Designing a minibinder against indolepyruvate ferredoxin oxidoreductase

This site on indolepyruvate ferredoxin oxidoreductase from Eubacteriales posed a problem of mixed chemistry. An exposed strand offered backbone hydrogen bonds, while the neighboring helix and glycine-rich loops set hydrophobic side chains among charged ones. A binder had to cover nonpolar surface without leaving polar groups cut off from both water and a partner.

Target sequence: MKFDILIAGVGGQGTVLASRLLAASAIEAGYFVRTSETIGMAQRGGCVVSHVRIGDEILSPVIPYGAADLLIGFEPAEAARNIARLSPEGKCVVNTRIIKPVTASLNTLSYEVEPILEYINKNSSNKIMVDGYALAEKSGSVKALNTVLLGVTAAAGFLPFSKEDILNAISENVSSKYIELNKKAFNIGVEFV

Starting minibinder, 63 residues: MKRYVIRILDDDPEYIAKIRERLREILGDYVDEIVDLKPGYEIIIDVDEEDGTITVTYRPLNQ

Computed backbone of the complex, before any changes:
Amino acid sequence: MKFDILIAGVGGQGTVLASRLLAASAIEAGYFVRTSETIGMAQRGGCVVSHVRIGDEILSPVIPYGAADLLIGFEPAEAARNIARLSPEGKCVVNTRIIKPVTASLNTLSYEVEPILEYINKNSSNKIMVDGYALAEKSGSVKALNTVLLGVTAAAGFLPFSKEDILNAISENVSSKYIELNKKAFNIGVEFV
Amino acid sequence: MKRYVIRILDDDPEYIAKIRERLREILGDYVDEIVDLKPGYEIIIDVDEEDGTITVTYRPLNQ
């Protein structure tokens, strides 16, 4: 079995923890896994793209162009920028709400999300679009966007391993102080589907 | 393109703190998103100044 996951977002959204949880879930399910992060050199808030490659044997840490099975878009513009990396049969889960970067002065330099979502919709056949921050707020913290989106993805049946595999990965890889928050966020994402 | 290879050989807290600060010199604030620095892996960092990107790969030391 081979399964390639792209996670596209910006710094501070928790994309790295999401890739770690997916990798841990795949290892527990008996697969080899390789992860890599590609980061823009721009200051805080720059692009972060995670490559999670799952399979019986992995030779390359980076997913070949057009070969991804799944895209999880933490940030709408980054999802759009990376959607051409999906295979023709690829699936995606896209967070639809923009939160402006923590860096100063960006409230006057924003993009309109609706054309970006329309572009994603036209260029993907299997997708879920969700206001992931609204669900994260419901769980108790906007910082839990990452596990909310994993919950949506798992409940959609887009992963080669179970919801229980991810819940176990949370228990084993998140600090004890935050395990219950992340499990709650994950389950709220599951319930959205 | 520049390549850095950082191997984590010990779990002593002072050693880990030094590794994290060395990584910060290369990765900036991204280092704060790394959730686990422990023995058993090497971190390979490729800096492409022409492309304006950094690629961080996590590789088990025994593979």

All structures and binding outcomes described here were computed, not measured.

In the starting model, the binder's third strand paired with the target, its Gly52, Ile54, Val56 and Tyr58 making backbone hydrogen bonds to target Met41, Ile39, Glu37 and Thr35, respectively. A binder loop added contacts through Asp29, Tyr30, Glu33 and Val35. All mutations were in the binder, and each mutant was built on the best design so far, called the reference.

1. The Y30A/V56Y/Y58F mutant had weaker predicted binding than the reference, which was the starting design. Loop residue Tyr30 had rested against target Ile39 and Val48, and strand residue Tyr58 against target Arg20. Alanine removed the first ring, phenylalanine kept the second without its hydroxyl, and position 56 grew bulkier. The mutant could not be placed reliably, so the cause remained open.

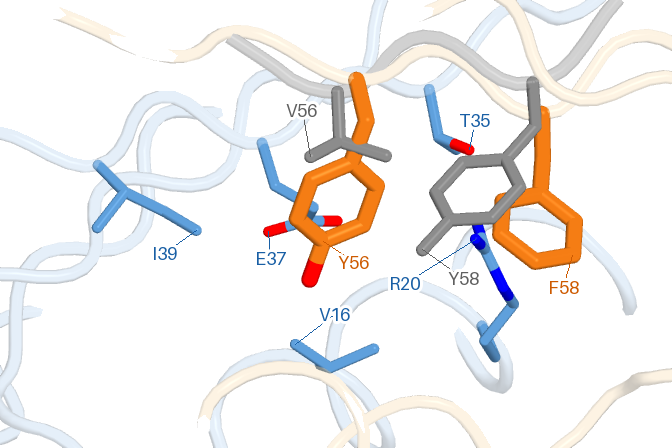
V56Y and Y58F are shown with old side chains in gray, new ones in orange, and target Val16, Arg20, Thr35, Glu37 and Ile39 in blue. In every panel, a dashed line is a polar contact in that particular model; the text goes by what most predictions agree on, which may be fewer bonds.

2. Applied to the reference, D29N/E33A/T55R/V56I was predicted to disfavor binding. The loop lost two carboxylates: Asp29 had formed a salt bridge with target Arg44, and Glu33 a hydrogen bond to the backbone of target Gly12. The strand gained a long cation and a larger branched residue. No dependable complex emerged to separate these effects.

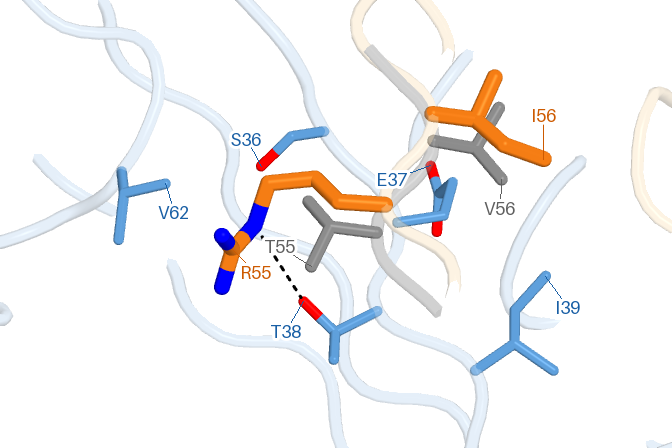
V56I and T55R are shown with target Ser36, Glu37, Thr38, Ile39 and Val62.

3. With V35D included, the binder tracked the reference closely in computed binding. Loop residue Val35 had packed against target Leu17 and Arg20, whereas aspartate found no lasting partner. Binder Thr53 also left target Thr38, but Tyr30 gained a hydrogen bond to target Glu37 and Ile54 settled against target Ile39. Gains may have balanced losses, and the mutation was not kept.

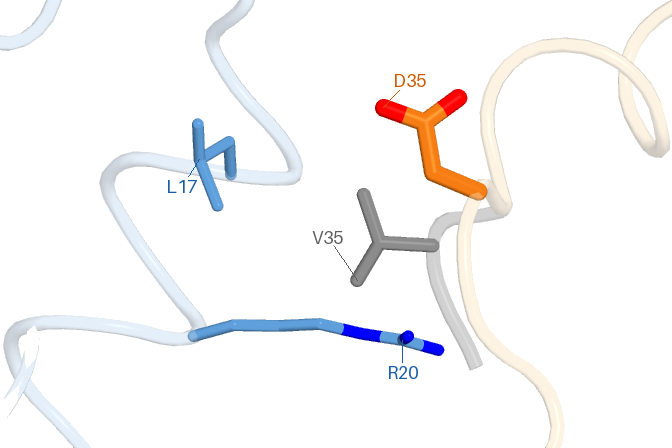
V35D is shown with target Leu17 and Arg20.

4. In the E33D/I54M/V56A/Y58M mutant, the binder's modelled hold on the target was far weaker. Aspartate shortened the loop side chain that had reached target Gly12. On the strand, flexible methionines replaced the residues lying against target Met41 and Arg20, and alanine replaced a valine. Losing two β-branched residues may have loosened the strand, though the model gave no trustworthy arrangement to confirm this.

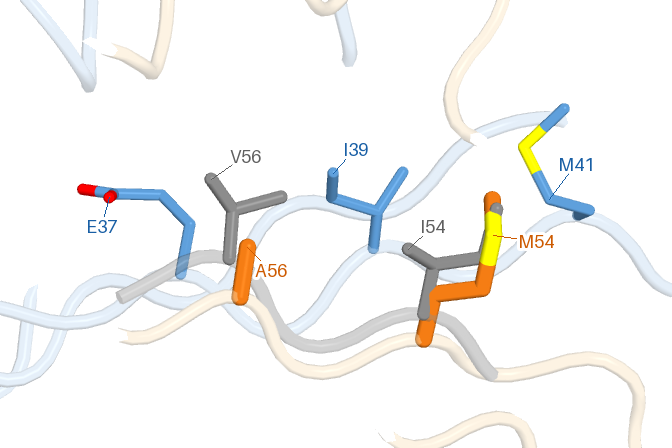
I54M and V56A appear beside target Glu37, Ile39 and Met41.

5. For V56D, the model expected binding to fall sharply. Val56 had paired with target Glu37 through its backbone, and the mutant had no well-defined bound position. Aspartate is a poor strand former and would also bring negative charge near that glutamate. Either could explain how a side-chain change upset a contact made by the backbone.

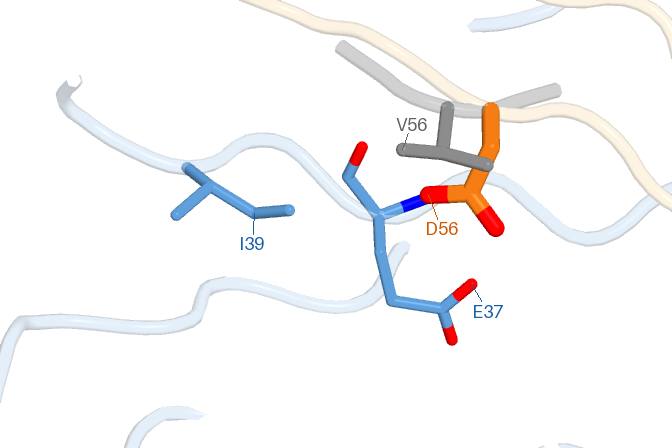
V56D appears beside target Glu37 and Ile39.

6. In simulations of the complex, the V47R mutant bound about as favorably as the reference. Val47, on the second strand, had leaned on target Met41, but arginine made no stable contact. Binder Gly52 and Thr53 lost their contacts too. New hydrogen bonds from Lys38 to target Asn173 and Thr55 to target Thr38, plus Arg59 packing against target Arg34, perhaps compensated. The reference was retained.

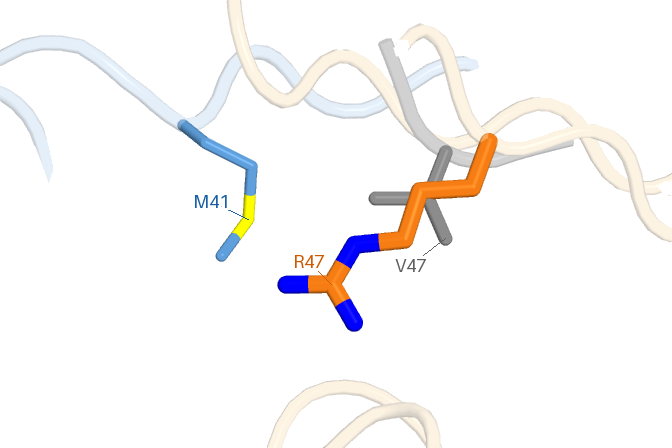
V47R is drawn with target Met41.

7. Predicted binding of V35H/D48F/T53A/Y58S was weaker than that of the reference. Histidine put a polar ring where Val35 had met target Leu17 and Arg20, and smaller residues replaced Thr53 and Tyr58, which had covered target Thr38 and Arg20. Asp48, on the second strand, had only grazed target Met41. Lost packing was a plausible cause, but the mutant's placement was uncertain.

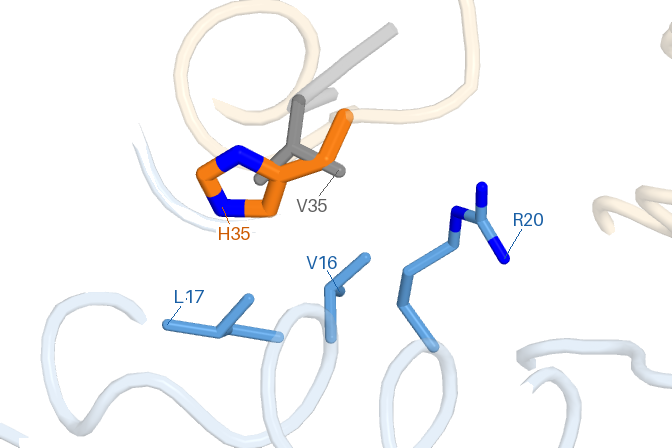
V35H is drawn with target Val16, Leu17 and Arg20.

8. Y30E/E33Q/E49D was roughly binding-neutral in the model and was not adopted. All three loop positions loosened: Glu30 gave up tyrosine's packing and merely brushed target Arg44, Gln33 lost the bond to target Gly12, and Asp49 lost a faint contact with target Met41. Possibly offsetting this, Thr55 bonded to target Thr38 and Asp36 formed a salt bridge with target Arg20, although binder Lys38 brought a like charge near that arginine.

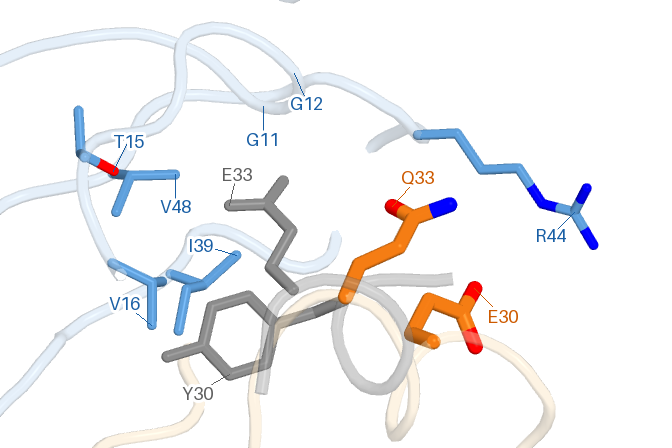
Y30E and E33Q are shown with target Gly11, Gly12, Thr15, Val16, Ile39, Arg44 and Val48.

9. Carrying Y30D/V47R/Y58V, the binder was predicted to underperform the reference by a wide margin. Side chains that had packed against target Ile39, Val48, Met41 and Arg20 were replaced together, and no credible complex resulted. Because V47R alone had been tolerated, suspicion fell on the two tyrosine replacements or on the combination.

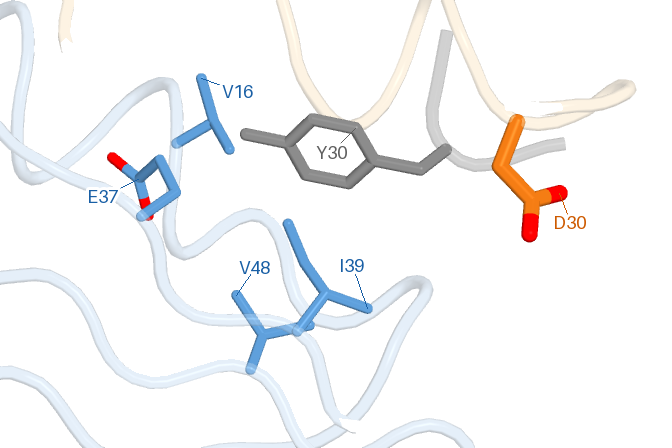
Y30D is shown with target Val16, Glu37, Ile39 and Val48.

10. In the Y58D mutant, the computed hold on the target was stronger, making it the new reference. This strand position gave up packing against target Arg20 and its backbone bond to target Thr35, and the aspartate only skimmed target Arg34. Elsewhere, binder Tyr30, Glu33 and Ile54 gained packing against target Gly46, Gly11 and Ile39, respectively. The benefit may have come from this reseating, perhaps helped by a negative charge near arginine.

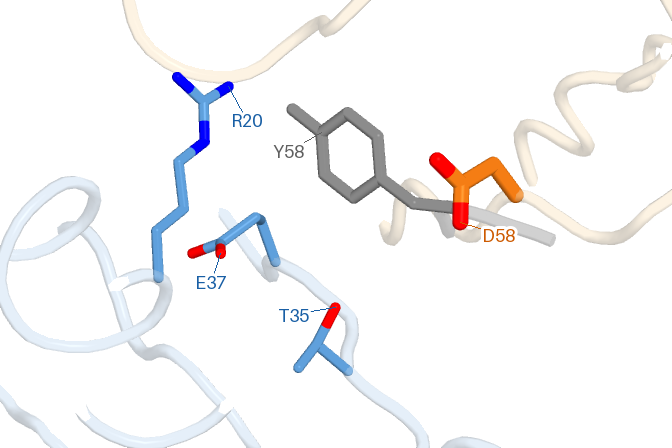
Y58D appears beside target Arg20, Thr35 and Glu37.

11. For L27I/I34V/T53W, binding was expected to drop steeply. Helix position 27 lost a marginal contact with target Ile39, while loop residue Val34 kept isoleucine's partners. Trp53 traded target Thr38 for target Ile39, Gly40, Arg44 and Cys47. Meanwhile Ile54 lost its packing against target Ile39, and Thr55 lost a hydrogen bond it made to target Thr38 in this reference. The bulky indole may have won its contacts by displacing its neighbors.

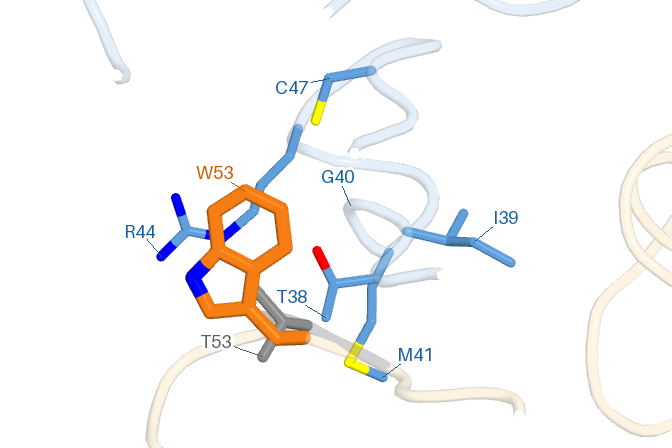
T53W is drawn with target Thr38, Ile39, Gly40, Met41, Arg44 and Cys47.

12. In simulation, Y30F/E33M/I34V bound far less favorably than the reference. In the loop, Tyr30 had hydrogen-bonded to the backbone of target Gly46, and Glu33 to that of target Gly12. Neither new side chain could do the same, and valine trimmed the residue lying against target Val16, Glu37 and Ile39. Without a reliable structure, blame could not be assigned to one mutation.

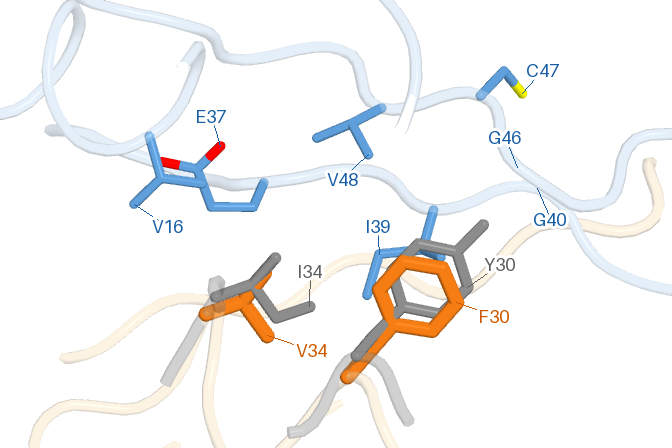
Y30F and I34V are drawn with target Val16, Glu37, Ile39, Gly40, Gly46, Cys47 and Val48.

13. The D36N/T53V/T55S mutant had much weaker predicted binding than the reference. In the loop, Asn36 gained packing against target Arg20, as did Glu33 against target Val16. On the strand, however, Val53 lost threonine's close fit to target Thr38, and Ser55 lost the hydrogen bond to it. Threonine offers both a hydroxyl and β-branching, and each replacement kept only one, which may explain the cost.

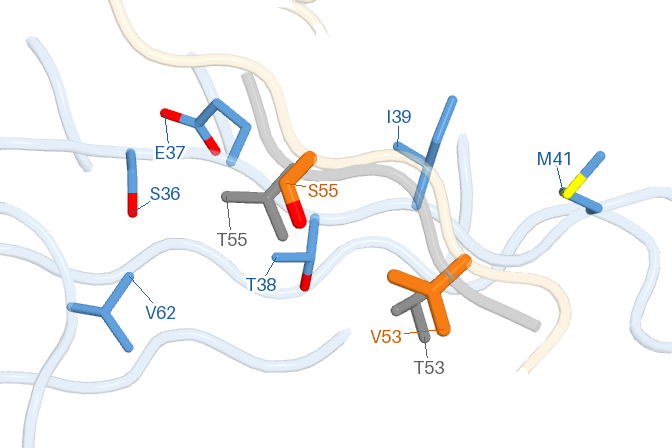
T53V and T55S are shown with target Ser36, Glu37, Thr38, Ile39, Met41 and Val62.

14. Applied to the reference, L9P/Y30F/G52K/V56Y favored modelled binding, and all four mutations were carried forward. Phe30 lost the hydrogen bond to target Gly46 but kept its packing and reached target Gly11, while Glu33 shifted its packing from that glycine to target Val16. Lys52 added side-chain contact with target Met41 to the existing backbone bond, Tyr56 preserved strand pairing, and loop position 9 stayed off the interface. Thr57 gained a bond to the backbone of target Thr35 and packing against target Ser36. No mutation could be credited alone, but Y30F and V56Y, both seen in poorer mutants, were evidently acceptable in this company.

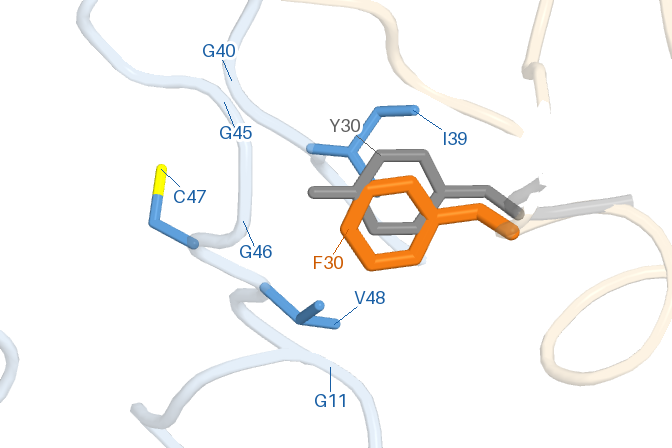
Y30F is shown with target Gly11, Ile39, Gly40, Gly45, Gly46, Cys47 and Val48.

15. With L27N/F30T/Y56P/R59F, the binder was predicted to fall far short of the reference. Proline lacks an amide hydrogen and fits strands poorly, so it probably disturbed pairing with target Glu37. Threonine also removed the ring resting on target Ile39 and Val48, whereas Leu27 and Arg59 had been peripheral. The complex was too uncertain to test either explanation.

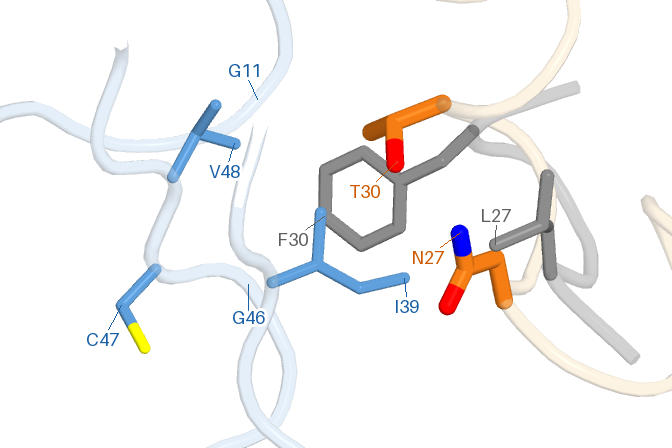
F30T and L27N, laid onto the earlier design's pose, appear with target Gly11, Ile39, Gly46, Cys47 and Val48.

16. In the I16L/D29N/K52M mutant, the predicted hold was stronger, and it became the reference. Neither helix position 16 nor, by now, loop position 29 had a persistent target partner, before or after mutation. Met52 kept lysine's backbone bond and packing with target Met41. An uncharged chain may suit that nonpolar neighbor better, but the unchanged contacts did not explain the gain.

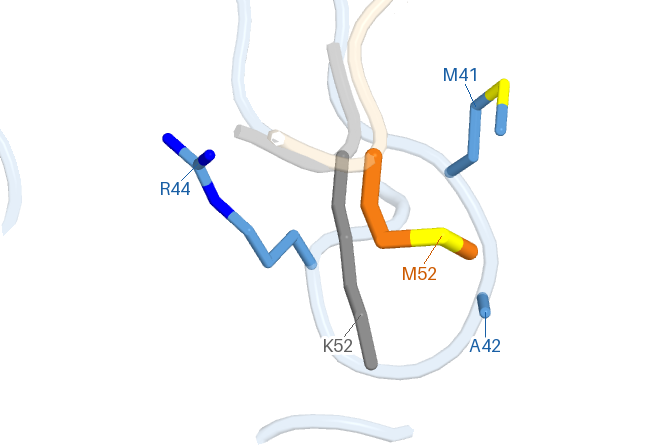
K52M appears beside target Met41, Ala42 and Arg44.

17. For I54G, the model expected a large fall in binding. Ile54 had paired with the backbone of target Ile39 while its side chain lay against that residue and target Met41. With glycine, no convincing complex was found. Removing the side chain probably cost both hydrophobic contact and strand rigidity.

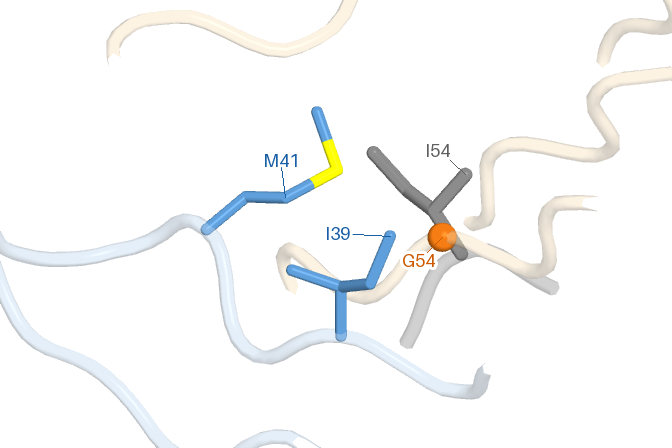
I54G is drawn with target Ile39 and Met41.

18. Simulated with the target, E33R/V35A/Q63I bound much less favorably than the reference. Arginine reversed the charge of loop residue Glu33, which had bonded to target Gly12 and packed against target Val16. Val35 had scarcely reached target Arg20, and terminal Gln63 had no regular partner. E33R was thus the likeliest cause, although it was not isolated and the bound geometry was unresolved.

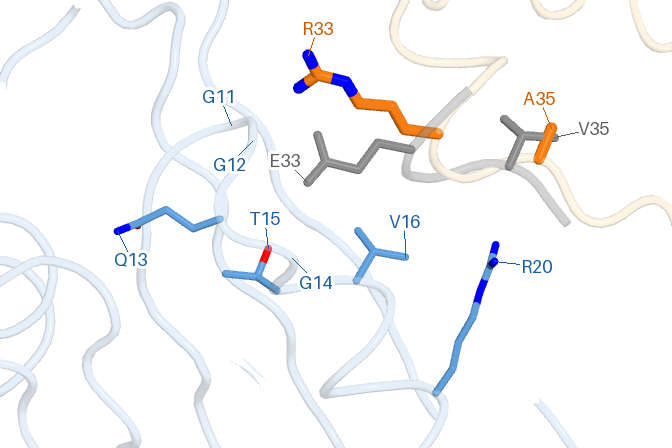
E33R and V35A are shown with target Gly11, Gly12, Gln13, Gly14, Thr15, Val16 and Arg20.

The best design was mutant 16, which differed from the start by L9P/I16L/D29N/Y30F/G52M/V56Y/Y58D. Its predicted binding was far better than the starting design's, and its interface was modelled with confidence.

Final sequence: MKRYVIRIPDDDPEYLAKIRERLREILGNFVDEIVDLKPGYEIIIDVDEEDMTITYTDRPLNQ

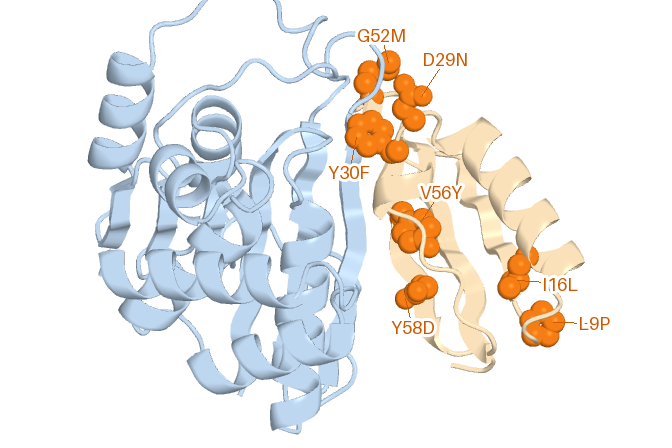
The final complex is shown with the target in pale blue, the binder in pale orange, and side chains that differ from the start as orange spheres.

Overall, the predictions favored a binder strand whose positions 52, 54 and 56 paired with the backbone of target Met41, Ile39 and Glu37. They favored methionine at 52 and isoleucine at 54 for nonpolar packing, and a good strand former such as valine or tyrosine at 56. Threonines at 53 and 55 suited target Thr38, while Thr57 hydrogen-bonded to target Arg34 and Thr35. At 58, near target Arg34, aspartate in place of tyrosine was the only improvement traced to a single mutation.

In the binder's loop, the favored design placed an aromatic ring at 30 against target Ile39 and Val48, glutamate at 33 against the backbone of target Gly12, and isoleucine at 34 against target Glu37 and Ile39, although one mutant tolerated polar replacements at 30 and 33. The predictions argued most directly against glycine at 54 and aspartate at 56. Less certainly, because these came in combinations, they also argued against proline within the strand, tryptophan at 53, replacing both threonines beside target Thr38, and a nonpolar or positive residue at 33.